The binder covers a face of the flagellar protein FliT made of two helices and the short loop between them. Nonpolar side chains run along this face, with polar and charged ones around them.

Target sequence: MNAMARETQWQNIMQMTEQLRELSTQEDWQKMNEVSTQRQIKLEHFFASSVAESEVELVAEGIQKILHSDQILMQISQKQKQQISSEVQKISSGRQAVKAYGQFKNA

Starting binder: MQKRLIRLAVKSLADPKARAVLAEVLADFLEEQFGPDDPQVKEIYARLDAGDTEEALRLIDDLASEMN

Predicted complex (target, then binder):
């Protein structure tokens, strides 16, 4: 078993976590979805092998950081979703505008 | 997303010492999410204090399923 290869895999996951934070400040949500999906694949690959006792502290610390970082990303995403919903409600207050919007997707 | 990581970690660490460390980390995170007065959070810590890591992890998994 190559301990340096496993540590490198973990550091890549942590770098992707930081990349997600950068992408959120750029509001590049499509790229964030792509990176998040790839990070999950790498997490599943890393955990397909047993976590050695020597890796426990690194992995536990990393899990804590990932959970807190993703909480921040979810808060940012929720704020943006809330803003979009508010703008749709302004359109819905003009009742005919809402119907025209839905029909515009079809017309 | 947080649910998937929590469930993956609980399933994947086999070493009992690693599982105890994981349980502490996850319990602290869930306390932040649900608050220190949440009955499920209190029960998780009670099981950790008793050294019952496996029951704590089971309770952690249950509480994580209620996140969102």
């Amino acid at each position: 078993m190559n301990a340096m290869a496993r540590e490198t895999q973990w550091q890549n996951i942590m770098q992707m976590t930081e990349q997600l934070r950068e992408l959120s400040t750029q509001e590049d949500w499509q790229k964030m979805n792509e990176v998040s999906t790839q990070r999950q694949i790498k997490l599943e690959h890393f955990f397909a092998s047993s976590v050695a006792e020597s890796e426990v502290e690194l992995v536990a610390e990393g899990i804590q950081k990932i959970l807190h970082s993703d909480q921040i990303l979810m808060q940012i995403s929720q704020k943006q979703k809330q803003q979009i919903s508010s703008e749709v409600q302004k359109i819905s207050s003009g009742r005919q505008a809402v119907k025209a919007y839905g029909q515009f997707k079809n017309a | 997303m947080q649910k998937r990581l929590i469930r993956l970690a609980v399933k994947s660490l086999a070493d009992p010492k690693a599982r105890a460390v994981l349980a502490e980390v996850l319990a602290d995170f869930l306390e932040e999410q649900f608050g220190p007065d949440d009955p499920q959070v209190k029960e998780i810590y009670a099981r950790l204090d008793a050294g019952d890591t496996e029951e704590a992890l089971r309770l952690i998994d249950d509480l994580a399923s209620e996140m969102n």

All the structures and binding outcomes here are computed, and none is measured.

The binder's first helix lies across the target's L43, F47 and L67, while its second runs past the target's V56, Q64 and H68. Each step changes the binder and is compared with the baseline, the highest-ranking design up to that point.

## Step 1: Positions 8 and 29

What happens with L to Y at position 8 and F to V at position 29?

Prediction: The design ranks far lower. In the baseline, the binder's L8 rests against the target's L43, E44 and F47, and its F29, in the second helix, covers the target's L67 and H68. With one enlarged and the other shrunk, the binder cannot be placed reliably, and neither change can be singled out.

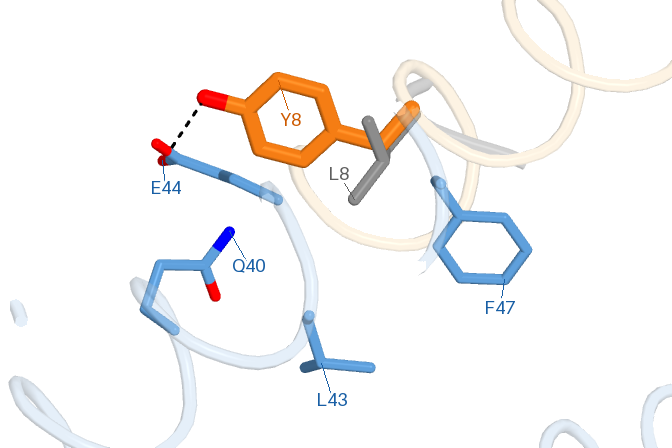
L to Y at position 8, with the old side chain gray, the new one orange and the target's Q40, L43, E44 and F47 blue. Here and below, any dashes link polar atoms that lie close in one sampled model; the text follows the consensus of the predictions, so the two can differ.

## Step 2: Positions 2 and 8

How about Q to E at position 2 with L to K at position 8?

Prediction: Predicted binding is much weaker, and the binder's placement is again uncertain. Its Q2 had lain against the target's L67 and M74, hydrogen bonding to the L67 backbone. Both changes put charge beside nonpolar target residues, which may be costly.

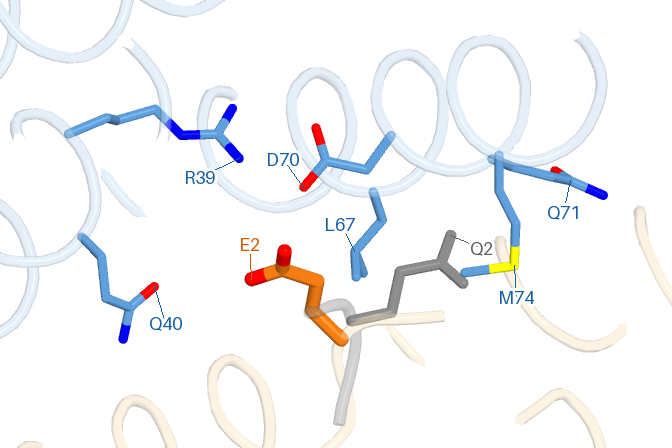
Q to E at position 2, with the target's R39, Q40, L67, D70, Q71 and M74.

## Step 3: Position 8

What does L to N at position 8 do by itself?

Prediction: Predicted binding is reduced. Asparagine only grazes the target's Q40 and E44, giving up leucine's contacts with L43 and F47. A short polar side chain seems a poor cover for that greasy patch.

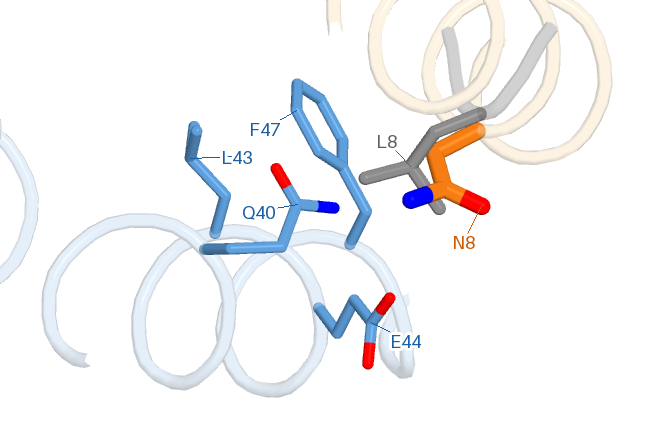
L to N at position 8, with the target's Q40, L43, E44 and F47.

## Step 4: Position 1

What follows from M to F at position 1, the binder's tip?

Prediction: This design ranks lower. Methionine only brushes the target's S36, R39 and D70, whereas the ring settles against D70. The binder's Q2 also reaches the target's Q71, and its V25 reaches A60. These added contacts do not explain the decline.

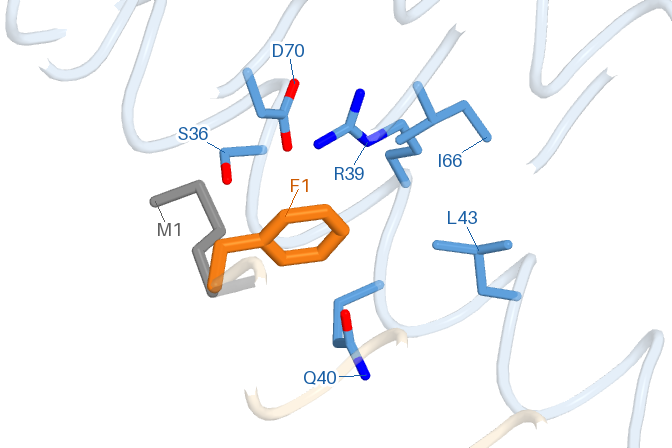
M to F at position 1, with the target's S36, R39, Q40, L43, I66 and D70.

## Step 5: Position 1

And M to K at position 1?

Prediction: The binder is predicted to bind worse. Lysine might pair with the target's D70, but here it only skims S36. Repulsion from the target's nearby R39 is one possible reason.

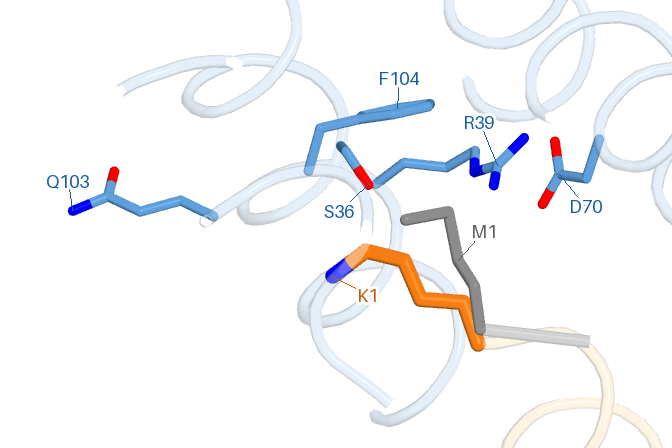
M to K at position 1, with the target's S36, R39, D70, Q103 and F104.

## Step 6: Positions 5 and 13

What comes of L to Y at position 5 and L to A at position 13?

Prediction: Predicted binding is weaker. In the first helix, tyrosine keeps leucine's contacts with the target's L43, I66 and L67 and adds a hydrogen bond to D70. In the binder's loop, alanine loses the target's F47 and V51, while the binder's L22 gains the target's A60. Either the bulkier ring or the lost loop contacts could be responsible.

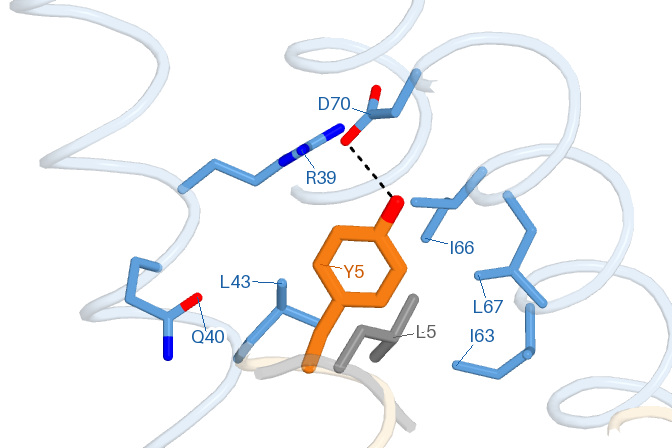
L to Y at position 5, with the target's R39, Q40, L43, I63, I66, L67 and D70.

## Step 7: Positions 12 and 32

Where do S to E at position 12 and E to L at position 32 lead?

Prediction: The design ranks far below the baseline. The binder's loop residue 12 still meets the target's F47, but now brings a charge to that ring. In the second helix, leucine loses glutamate's contact and hydrogen bond with the target's H68. Both are plausible costs.

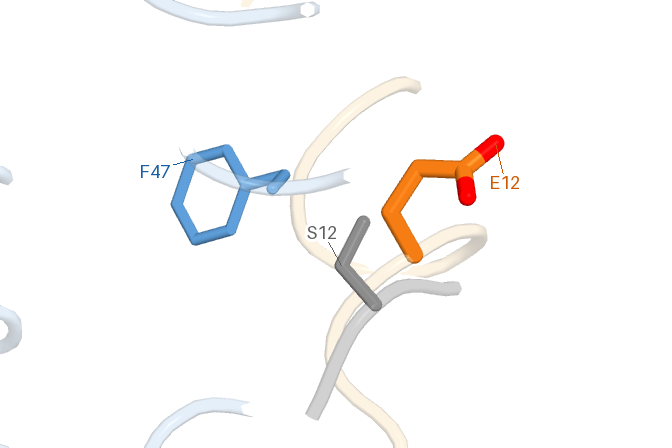
S to E at position 12, beside the target's F47.

## Step 8: Position 9

What is the effect of A to V at position 9?

Prediction: Predicted binding is greatly improved, and this becomes the baseline. From the first helix, alanine scarcely reaches the target's I63, whereas valine nestles against both I63 and F47. Its extra methyl groups probably fill a nonpolar gap. Elsewhere, the binder's L22 gains the target's A60, while its Q2 leaves M74 and its L13 leaves F47.

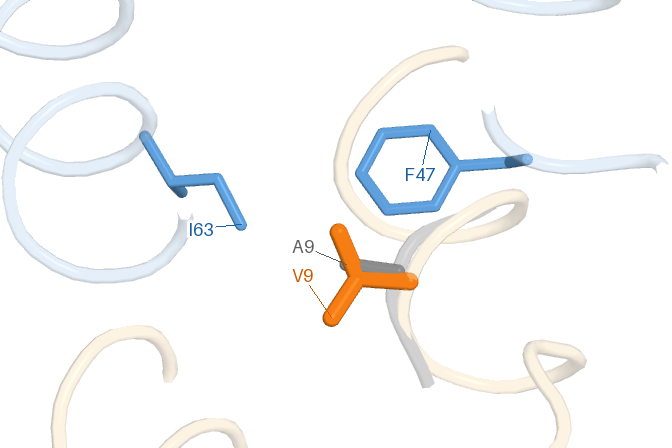
A to V at position 9, with the target's F47 and I63.

## Step 9: Position 29

With V9 in place, how does F to Q at position 29 fare?

Prediction: It ranks lower. Glutamine stays against the target's L67 and hydrogen bonds to Q71, but no longer covers H68. The binder's E32 loses H68 too, and its Q2 loses the target's D70. The aromatic ring may help hold this end of the interface together.

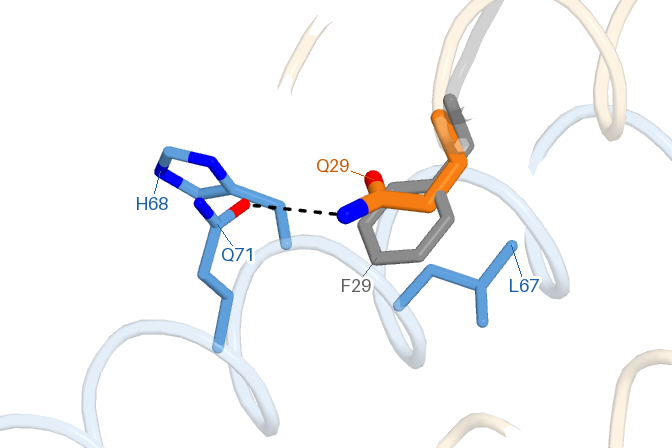
F to Q at position 29, with the target's L67, H68 and Q71.

## Step 10: Positions 1 and 26

What about M to Y at position 1 and L to I at position 26?

Prediction: The design is predicted to bind much worse. Tyrosine trades methionine's contact with the target's D70 for a hydrogen bond to S36. In the second helix, isoleucine loses leucine's faint contacts with the target's I63 and L67. These small shifts do not account for so large a drop.

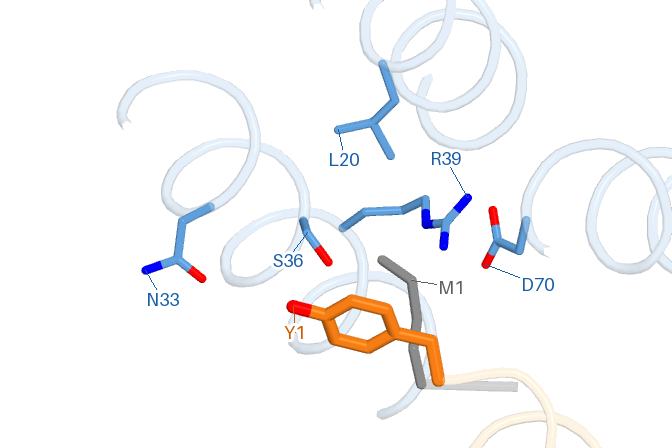
M to Y at position 1, with the target's L20, N33, S36, R39 and D70.

## Step 11: Position 2

What does V offer in the change Q to V at position 2?

Prediction: Predicted binding is essentially unchanged, and the baseline stays. Valine keeps the target's D70 and gains M74, but gives up L67 and the hydrogen bond to its backbone. The binder's L5 also reaches the target's I63. Gains and losses may cancel, so that hydrogen bond looks dispensable.

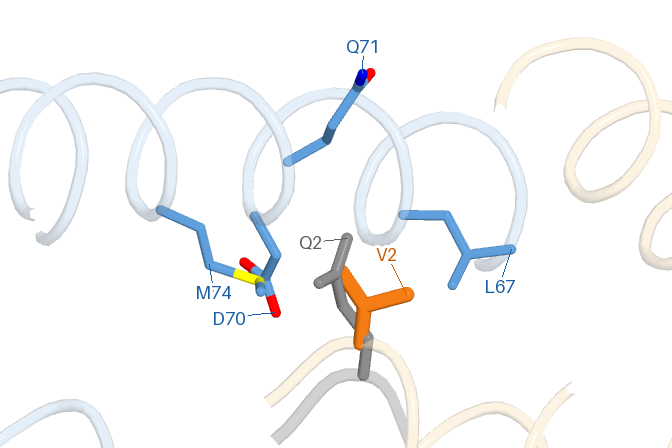
Q to V at position 2, with the target's L67, D70, Q71 and M74.

## Step 12: Position 8

How does L to Y at position 8 behave alone on this baseline?

Prediction: Predicted binding is reduced. Tyrosine retains the target's L43, E44 and F47 and adds a hydrogen bond to Q40. The binder's L5 gains the target's F47, while its Q2 loses D70. The contacts give no clear cause, though leucine may simply fit better than either this larger ring or the polar asparagine.

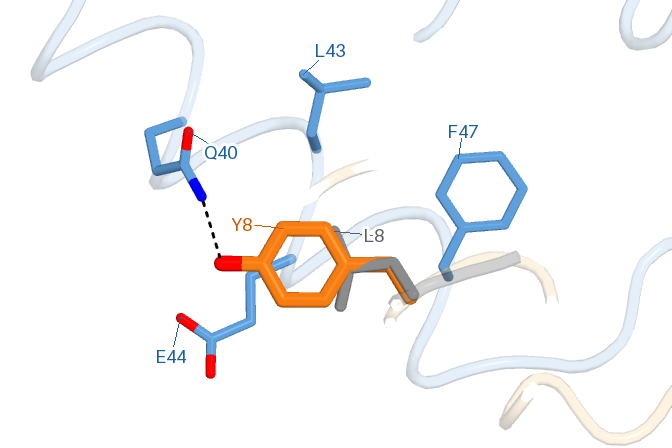
L to Y at position 8, with the target's Q40, L43, E44 and F47.

## Step 13: Positions 1 and 17

What happens with M to L at position 1 and K to H at position 17?

Prediction: The pair ranks lower. Leucine touches the target's D70 as methionine does. In the second helix, histidine lies against the target's E53, which lysine only grazes in this baseline. Losing a positive charge near E53 might matter, but the changes are not separated.

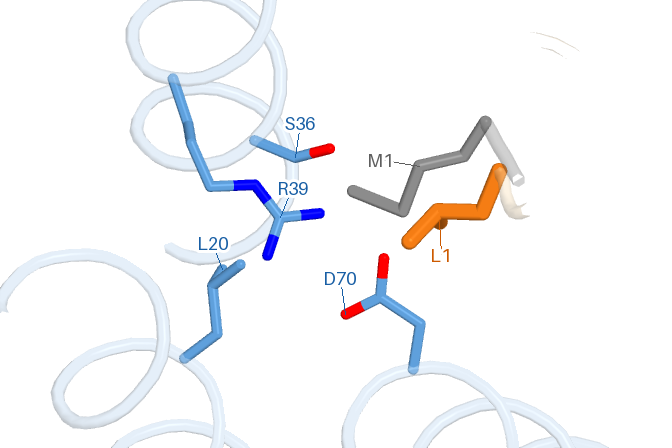
M to L at position 1, with the target's L20, S36, R39 and D70.

## Step 14: Positions 2 and 13

What results from Q to M at position 2 and L to G at position 13?

Prediction: Predicted binding is stronger, and both changes enter the baseline. Methionine gives up the hydrogen bond but stretches along the target's L67, D70, Q71 and M74. Glycine drops leucine's contact with the target's S50 while keeping a backbone hydrogen bond to V51. Broader packing or a more accommodating loop could explain the gain.

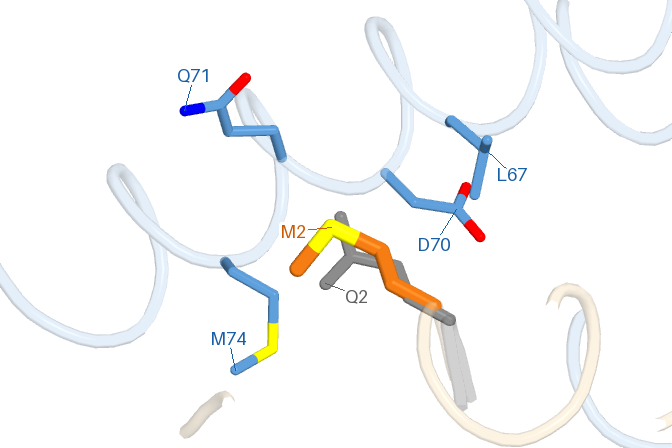
Q to M at position 2, with the target's L67, D70, Q71 and M74.

## Step 15: Positions 1 and 33

How do M to Q at position 1 and Q to T at position 33 compare?

Prediction: The design ranks about level, so neither is kept. Glutamine leaves the target's D70 and hydrogen bonds to S36 and, through its backbone, to A107. In the second helix, the shorter threonine loses the hydrogen bond to the target's Q71. These effects may offset each other, or each may matter little.

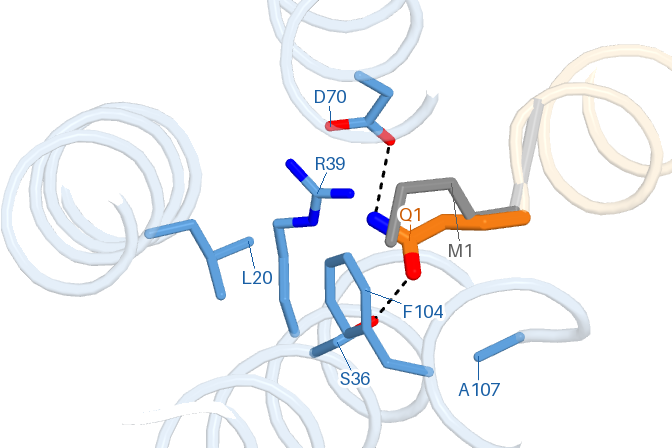
M to Q at position 1, with the target's L20, S36, R39, D70, F104 and A107.

## Step 16: Positions 14 and 15

What do A to P at position 14 and D to E at position 15 do in the binder's loop?

Prediction: Predicted binding is about the same, and the baseline stands. Proline touches the target's V51 as alanine does. Glutamate adds contact with the target's A52 and hydrogen bonds involving S50, V51 and E53, but like aspartate leaves a negative charge near E53. The binder's G13 switches its hydrogen bond from the target's V51 to S50. The loop seems to rearrange without net benefit.

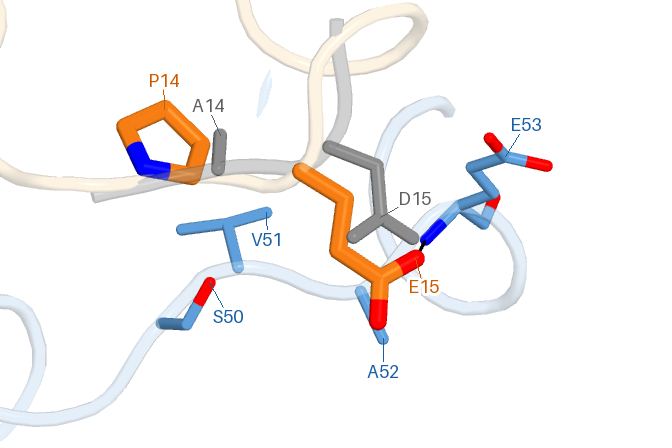
A to P at position 14 and D to E at position 15, with the target's S50, V51, A52 and E53.

## What the predictions favor

The highest-ranking design comes from step 14 and carries Q to M at position 2, A to V at position 9 and L to G at position 13. It ranks far above the start, with a confidently modelled interface.

Final binder: MMKRLIRLVVKSGADPKARAVLAEVLADFLEEQFGPDDPQVKEIYARLDAGDTEEALRLIDDLASEMN

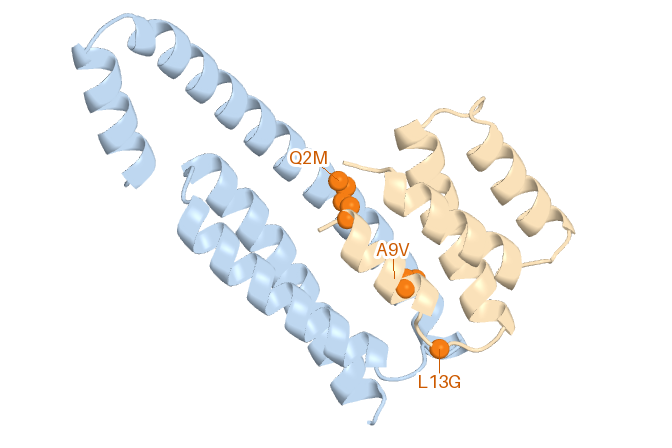
The final complex, with the target pale blue, the binder pale orange and side chains that differ from the start as orange spheres.

The predictions favor closely fitting nonpolar side chains over the target's L43, F47, I63, I66 and L67, supplied by the binder's L5, I6, L8 and V9. Valine at position 9 gives the clearest single gain. Methionine at binder position 2 and glycine at 13 are favored as a pair. In the second helix, the binder's A18, V21, L22 and V25 cover the target's surface from V56 to Q64, while the aromatic F29 and acidic E32 hold the region around H68.

The predictions argue against asparagine or tyrosine at binder position 8, glutamine at 29, and phenylalanine or lysine at 1. Charges beside the nonpolar patch also look risky, though they appear only in paired changes. Extra hydrogen bonds at the rim bring no dependable predicted gain, so a snug nonpolar fit comes first.